# Designing a nanobody against small nuclear ribonucleoprotein G

Our target is small nuclear ribonucleoprotein G: MSKSGQPPDLKKYMDLKLMIKLNANRVVVGVLRGFDQFMNLVLDNTMEISGNERTEIGMVVIRGNSVAMIEALEPVAPRAQ

Our starting nanobody is: QVQLVESGGGLVQPGGSLRLSCAASGFTFSDEILTWVRQAPGKGPEWIATILSIGSTVYADSTKGRFTISRDNAKNTLYLQMTSLKPEDTALYYCARYLGLESISDWDRYRGPGTQVTVSS

This is the structural model for those sequences.
């Protein structure tokens, strides 16, 4: 997308429930509470999904380099302008 | 060698205030995500607050509004300012480097030895 070297704008995902696919086929679902310029994420109310099992984790920090995909599980508000 | 050392704990009366410090070495402090965790007797670890490298902060509901996490990159030091302390805040308080999925079950290797906070009248 952009060649500026800036990280994606994660503000649109703040306080939304997200599904995050990680490396090694790990999947977590949680609410985005914070992020930084390196796409490190702080999730709350987090659950790891493995087959039929759901493991409640609570709060977790996800390193940006571990993130393969982010999908909002709630409607994303349109960006201003 | 990565090293984290907590200090500033002690005995304080309910309603009191206390500031904990965490001295860090052996890694690039300004790049790191840092977390305070506490463990009360007979309970598992409880996350308190996280500060990201750019200074953004996230707090657990149990301590939100009463505790403030901060960092001083010039001193390689993480702080926890605690106010309006309650007996249920009595715990061993740890600072930890990064609490991701791979470190949650082995968090002992990512934390310091802890500093005891006791809130009692």
């Amino acid at each position: 997308m952009s060649k500026s070297g800036q990280p994606p704008d994660l503000k649109k995902y703040m306080d939304l429930k997200l599904m995050i696919k990680l490396n090694a086929n790990r999947v977590v679902v949680g609410v985005l509470r914070g992020f930084d310029q390196f796409m490190n994420l702080v999730l709350d109310n987090t659950m790891e999904i493995s087959g039929n099992e759901r493991t409640e984790i609570g709060m977790v920090v996800i390193r940006g380099n571990s993130v393969a995909m982010i999908e909002a599980l709630e409607p994303v508000a349109p960006r201003a302008q | 060698q990565v090293q984290l050392v907590e200090s500033g704990g002690g005995l304080v009366q309910p309603g009191g205030s206390l500031r904990l410090s965490c001295a860090a070495s052996g890694f690039t402090f300004s790049d790191e995500i840092l977390t305070w965790v506490r463990q009360a007797p007979g309970k598992g670890p409880e996350w308190i607050a996280t500060i990201l490298s750019i200074g953004s902060t996230v707090y657990a509901d149990s301590t939100k509004g009463r505790f403030t996490i901060s960092r001083d990159n010039a001193k390689n030091t993480l702080y926890l300012q605690m106010t309006s302390l309650k007996p249920e805040d009595t715990a061993l308080y740890y600072c930890a480097r990064y609490l991701g999925l791979e470190s949650i079950s082995d968090w002992d290797r990512y934390r310091g030895p802890g500093t005891q906070v006791t809130v009692s009248s």

The site consists of target strands and loops, with hydrophobic Val42, Met59 and Val61 alongside charged Asp36 and Arg63. All three nanobody CDR loops touch it, as does framework Trp47. Numbering runs sequentially along each chain, and residues belong to the binder unless marked as the target's.

Every structure and binding outcome here comes from computation, with nothing measured. Each design modifies the current lead, initially the starting nanobody, and substitutions carry forward only where stated.

## Ile33Leu, Thr50Glu, Leu101Val

Would these substitutions help or hurt the interaction? Hurt, badly, in the prediction. Ile33 rests against target Asn40 and Val61, Leu101 against target Arg26, Val28, Val60 and Ile62, and Thr50 grazes a hydrophobic patch. The variant has no reliable pose, so we cannot assign blame.

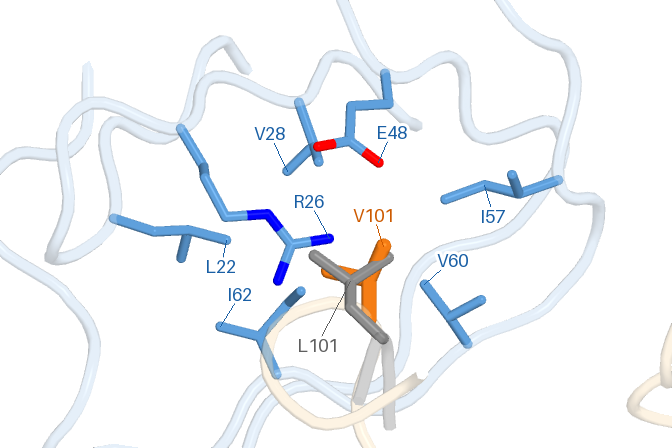
Leu101Val, with the old side chain gray, the new one orange and target residues, including Arg26, Val28 and Ile62, blue. In every panel, a dashed line is a polar contact in that particular model; a bond that most other predictions lack is treated as absent in the text.

## Thr50Arg, Ser53Asn, Leu99Ile

Which direction does predicted binding move with this trio? Sharply downward. Ser53 hydrogen-bonds to target Asp36, and Leu99's backbone to that of target Val61, but the variant's placement is uncertain. Both charged replacements of Thr50 accompany large losses, so its hydrophobic surroundings may disfavor charge.

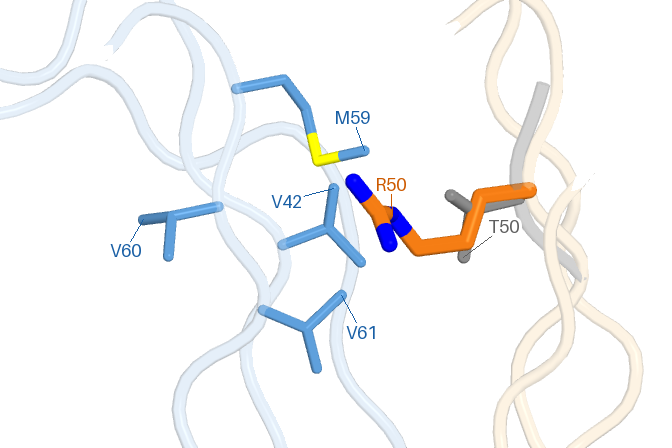
Thr50Arg, overlaid on the lead's pose, beside target Val42, Met59 and Val61.

## Ile33Arg, Ile54Leu, Gly100Ala

Would this variant outcompete the current lead? No, it is expected to lose heavily. Ile54 normally leans on target Asp36, and Gly100 skims target Val60 and Val61. Arginine may fit poorly where Ile33 meets target Val61, though without a dependable pose that remains a guess.

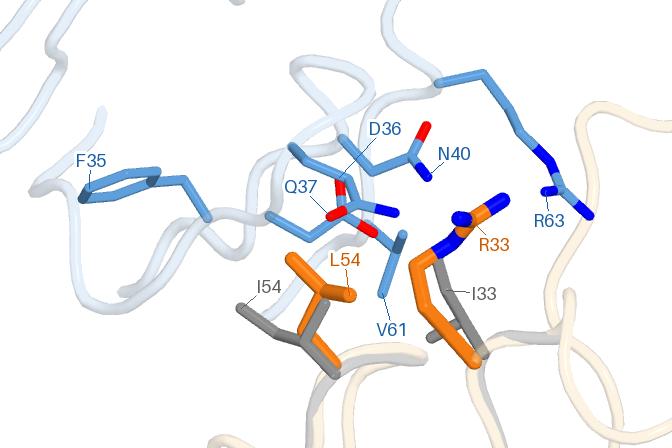
Ile33Arg and Ile54Leu, overlaid on the lead's pose, near target Asp36, Asn40 and Val61.

## Leu99Trp, Leu101Gly, Glu102Asp

Is this combination beneficial, detrimental or neutral? Detrimental, as computed, and the pose is unresolved. Glycine removes Leu101's packing side chain, tryptophan adds bulk at a backbone contact, and Glu102 only brushes target Arg26 to begin with. Their effects cannot be separated.

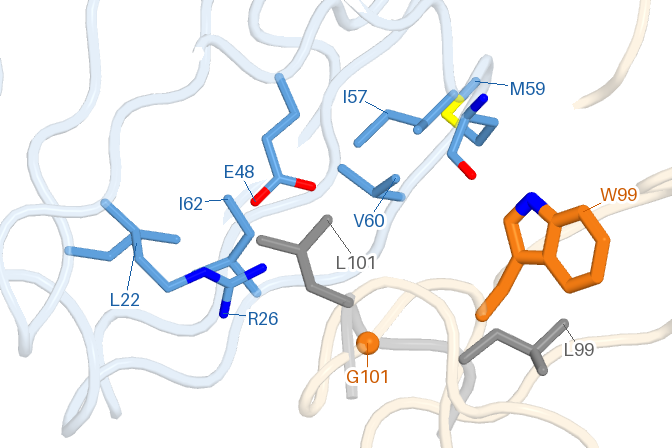
Leu101Gly and Leu99Trp near target Arg26, Met59, Val60 and Ile62.

## Glu32Asp, Gly100Glu

Do these two help or hurt? Neither, really, by prediction. Asp32 loses Glu32's salt bridge to target Arg63, while Glu100 forms one with that same arginine. One bridge plausibly compensates for the other.

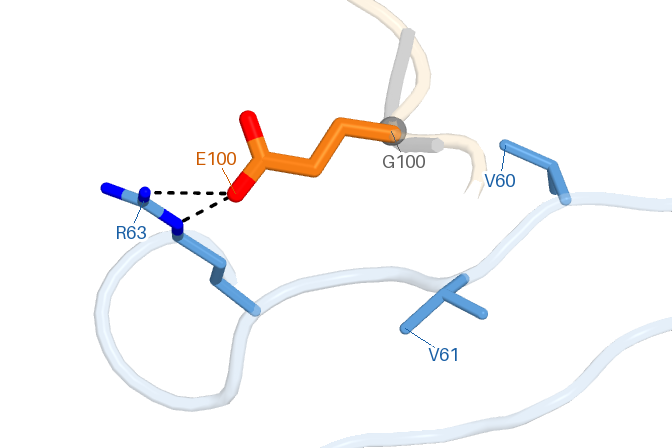
Gly100Glu beside target Val60, Val61 and Arg63.

## Ser56Asp, Leu101His

Where does modelled binding go with this pair? Nowhere; it stays about flat. His101 trades packing against target Val28 and Val60 for target Leu22, and hydrogen-bonds to target Arg26 and the backbone of target Val61. These exchanges may balance, while position 56 stays peripheral.

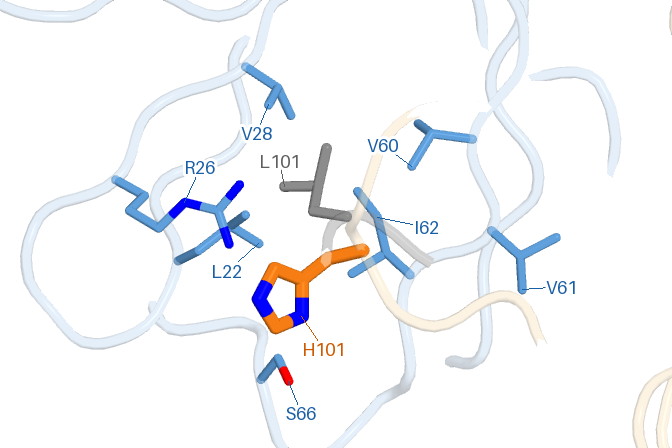
Leu101His among target Leu22, Arg26, Val61 and Ile62.

## Val58Leu

Would Val58Leu beat the current lead? No, it is predicted to lose. Val58 fits against target Arg33 and Val42, whereas the leucine variant finds no convincing pose. Both residues are hydrophobic, which suggests that size or branching matters here.

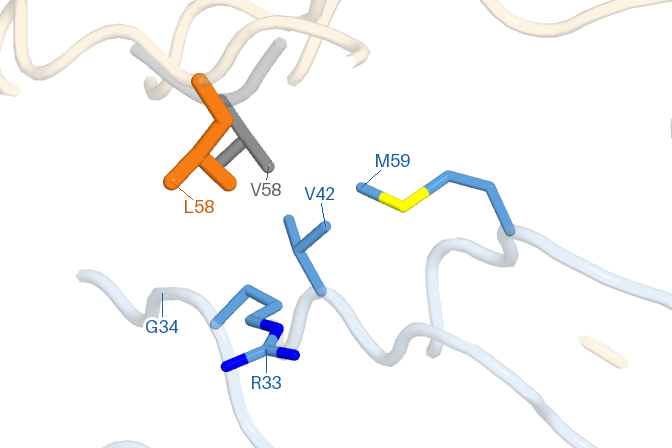
Val58Leu near target Arg33, Gly34 and Val42.

## Leu52Asp, Leu99Asp, Gly100Ser

Which label fits these three: beneficial, detrimental or neutral? Strongly detrimental, the prediction says, with no trustworthy pose. Leu52 covers target Gly34, Phe35 and Val42, where burying a charge could be costly. The two changes beside target Val61 cannot be judged individually.

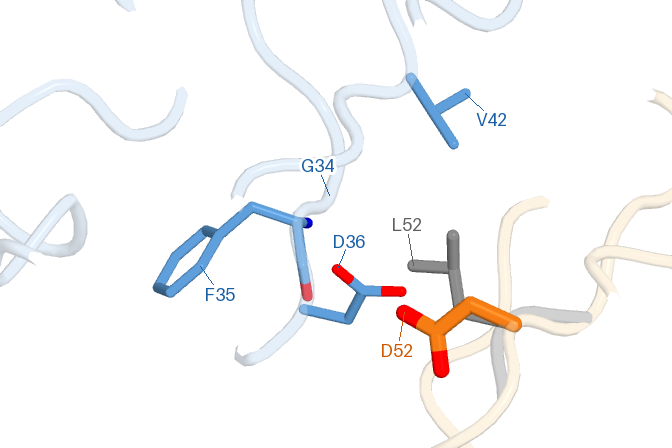
Leu52Asp, overlaid on the lead's pose, against target Gly34, Phe35 and Val42.

## Leu52Asp, Ile54Gly, Ile104Leu

Would this set help or hurt predicted binding? Hurt, severely. Besides Leu52, it replaces isoleucines touching target Asp36 and Val60, and no clear pose emerges. The recurrence of Leu52Asp raises our suspicion of it without isolating it.

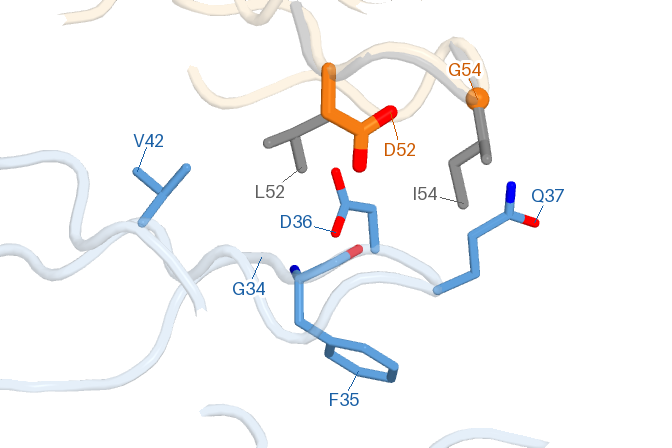
Leu52Asp and Ile54Gly, overlaid on the lead's pose, near target Phe35, Asp36 and Val42.

## Ser53Thr, Ser103Pro, Asp106Lys

Which way do these substitutions move computed binding? Sharply upward, and all three enter the current lead. Thr53 keeps serine's hydrogen bond to target Asp36, adds a backbone one, and reaches target Phe38, plausibly through its extra methyl group. Pro103 meets target Ile57 where serine has no stable partner, and may stiffen CDR3.

Position 106 makes no lasting contact either way. Elsewhere, Trp47 and Thr50 settle against target Val42. The credit belongs to the set.

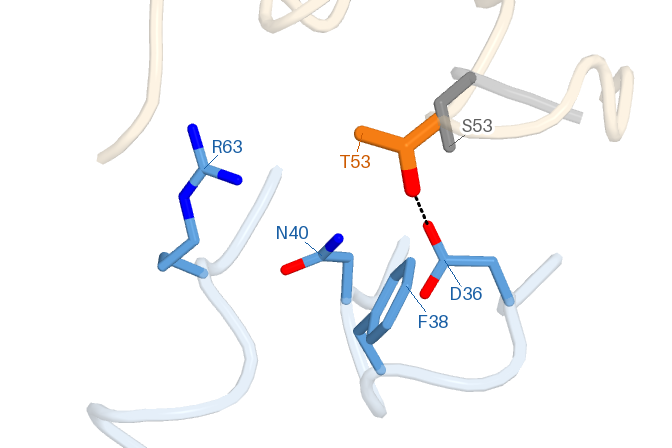
Ser53Thr beside target Asp36 and Phe38.

## Gly100Pro

Would Gly100Pro outcompete this new lead? No, it is expected to lose. Gly100 now makes the backbone hydrogen bond with target Val61, which proline merely grazes. Proline's missing amide hydrogen and restricted backbone are likely reasons. Thr53 also loses its added contacts.

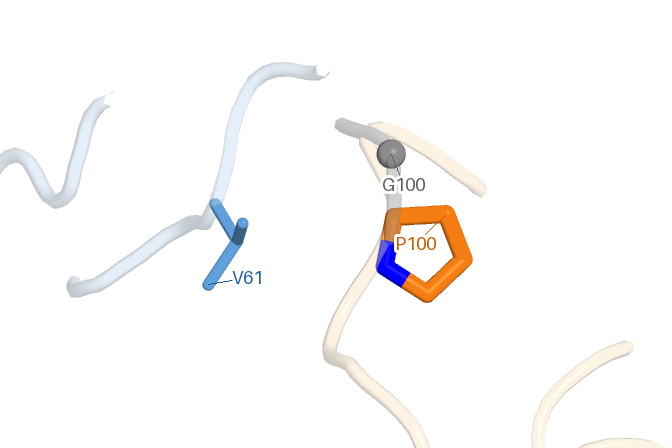
Gly100Pro opposite target Val61.

## Ile104Val

Is Ile104Val beneficial, detrimental or neutral? Detrimental, by prediction. Isoleucine lightly touches target Met59, and the shorter valine holds no contact. Thr53 again loses target Phe38 and its backbone bond to target Asp36, so the cost may be partly indirect.

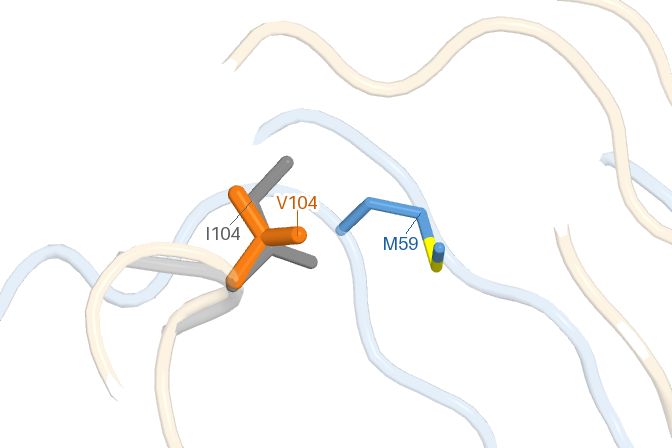
Ile104Val near target Met59.

## Leu99Asp

Does Leu99Asp alone help or hurt? It helps predicted binding and joins the current lead. Aspartate preserves leucine's packing against target Val61 and Arg63 and adds a salt bridge to the arginine, which also gains bonds from Glu32 and Asp31's backbone. Complementary charge probably explains the gain. Notice that this substitution also appears in an earlier losing trio: a combination can hide a useful change.

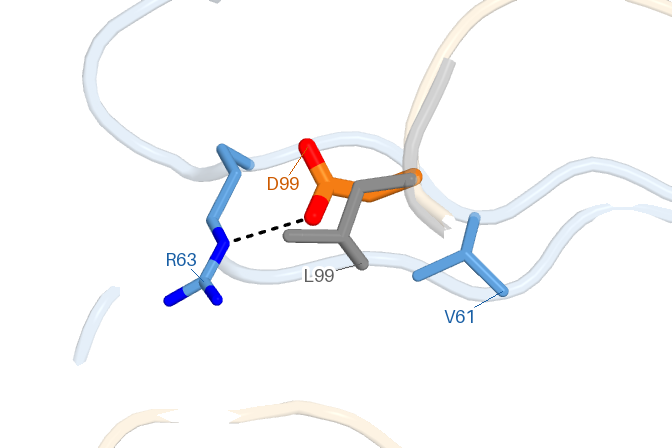
Leu99Asp beside target Val61 and Arg63.

## Thr53Ser, Ile54Glu, Leu101Asn

Which direction does modelled binding take with these three? Steeply downward. Asn101 gains hydrogen bonds to target Arg63 and Ser66 but gives up leucine's packing against target Leu22, Arg26 and Val28. Position 54 loses target Phe38, position 53 stays marginal, and Asp31 and Glu32 release target Arg63. The new bonds apparently cannot repay those losses.

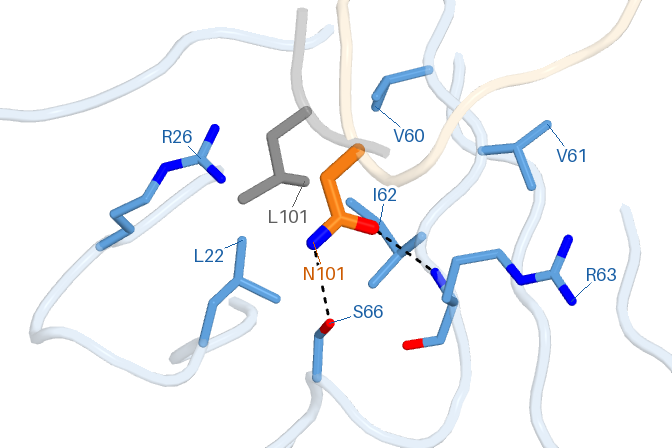
Leu101Asn near target Leu22, Arg63 and Ser66, with the old binder overlaid on the new pose.

## Ile54Gly, Gly100Glu

Could this variant displace the current lead? No, it is predicted to fall far behind. Gly54 abandons packing against target Gln37 and Phe38, Glu100 loses the backbone bond to target Val61, and Asp99's packing disappears. New hydrogen bonds to target Asp36, Arg63 and Ser66 seem insufficient compensation.

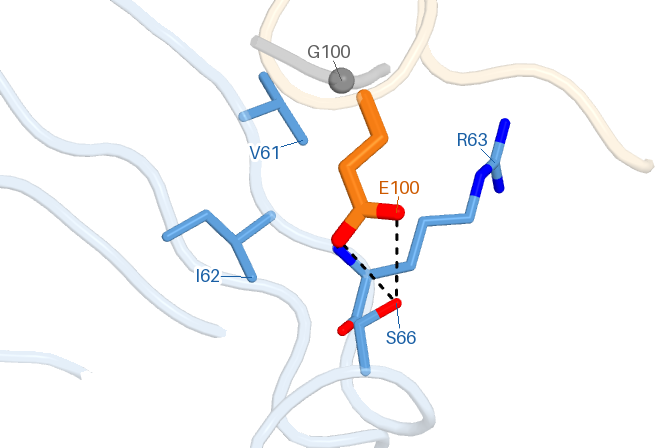
Gly100Glu among target Val61, Ile62, Arg63 and Ser66.

## Glu32Asp

Beneficial, detrimental or neutral: which is Glu32Asp alone? Neutral, as computed, so Glu32 stays. This time the shorter acid retains the salt bridge to target Arg63, suggesting that either length serves.

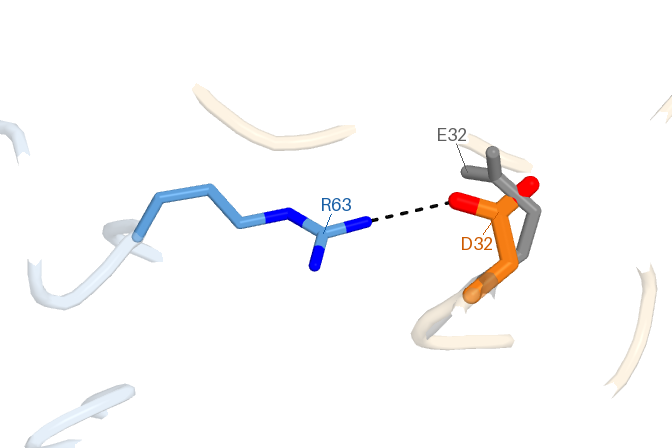
Glu32Asp beside target Arg63.

## Glu32Asp, Leu52Tyr, Leu101Trp

Would these together help or hurt? Hurt greatly, in the prediction, leaving no credible pose. Leu52 lies against target Phe35, Asp36 and Val42, and Leu101 against target Leu22, Arg26, Val28 and Ile62. Since Glu32Asp alone is tolerated, one or both aromatics are probably too bulky.

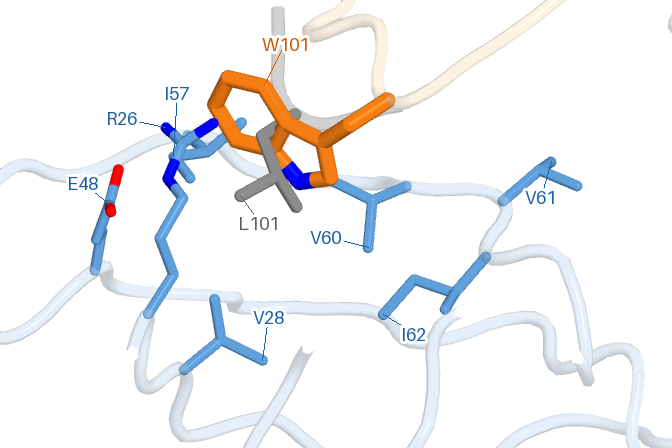
Leu101Trp, overlaid on the lead's pose, near target Arg26, Val28 and Ile62.

## Asp99Asn, Trp107Tyr

Where does this pair send predicted binding? Far downward. Uncharged Asn99 loses both the salt bridge to target Arg63 and aspartate's packing. Tyr107 only skims target Met59, where tryptophan sits snugly, and Ile104 loses its packing there too. Either substitution could contribute.

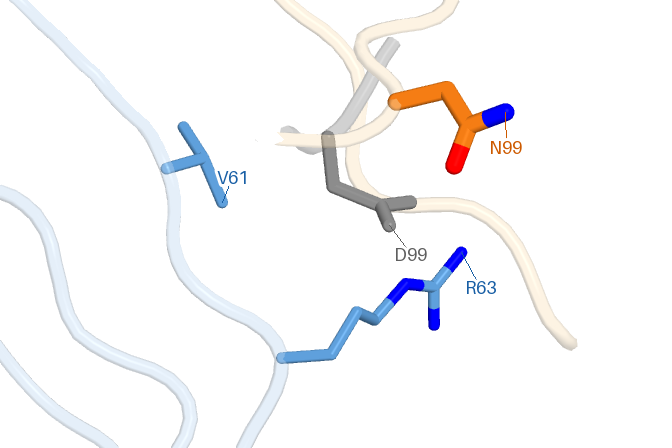
Asp99Asn near target Val61 and Arg63.

## Ile54Glu, Ser56Thr

Would this variant outcompete the current lead? Yes, it is predicted to, and both substitutions are kept. Glu54 retains isoleucine's contact with target Phe38 and exchanges target Gln37 for target Asp36. Position 56 remains peripheral, while Leu52 gains target Asn40. Bringing two acids together should be unfavorable, so the contacts do not readily explain this gain.

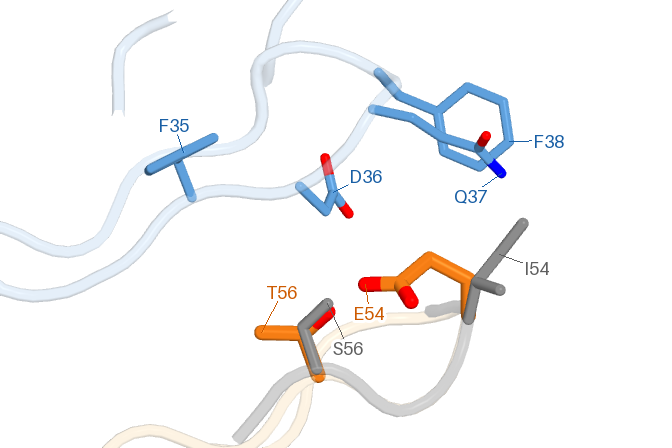
Ile54Glu and Ser56Thr near target Phe35, Asp36, Gln37 and Phe38.

## What does this target want?

The best design carries Ser53Thr, Ile54Glu, Ser56Thr, Leu99Asp, Ser103Pro and Asp106Lys. Its interface is confidently modelled, and it is predicted to bind far better than the start.

Its sequence is: QVQLVESGGGLVQPGGSLRLSCAASGFTFSDEILTWVRQAPGKGPEWIATILTEGTTVYADSTKGRFTISRDNAKNTLYLQMTSLKPEDTALYYCARYDGLEPISKWDRYRGPGTQVTVSS

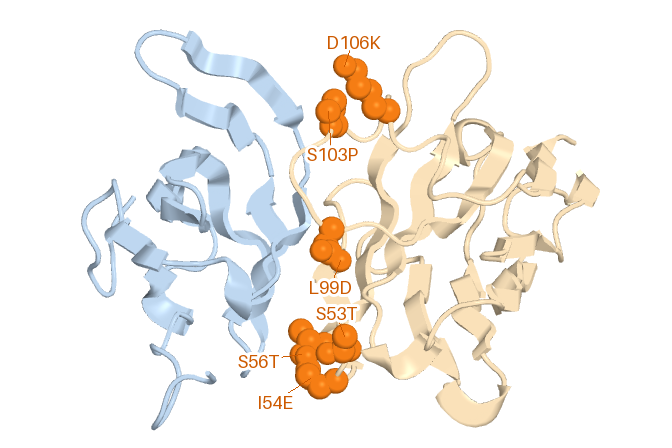
The final complex, with the target pale blue, the binder pale orange and substituted side chains as orange spheres.

The predictions favor acids around target Arg63: aspartate at binder position 99, and either acid at 32. They favor Gly100 for backbone pairing with target Val61, and hydrophobic packing from Ile33, Trp47, Leu52, Val58 and Ile104. Position 101 suits leucine and tolerates histidine alongside Ser56Asp. Thr53, Pro103 and Lys106 are supported as a group, as are Glu54 and Thr56.

They argue directly against proline at 100, leucine at 58 and valine at 104. Less certainly, since the evidence comes from combinations, they discourage charge at 50 or 52, glycine at 54, large aromatics at 52 or 101, and sacrificing the packing at 101 for hydrogen bonds.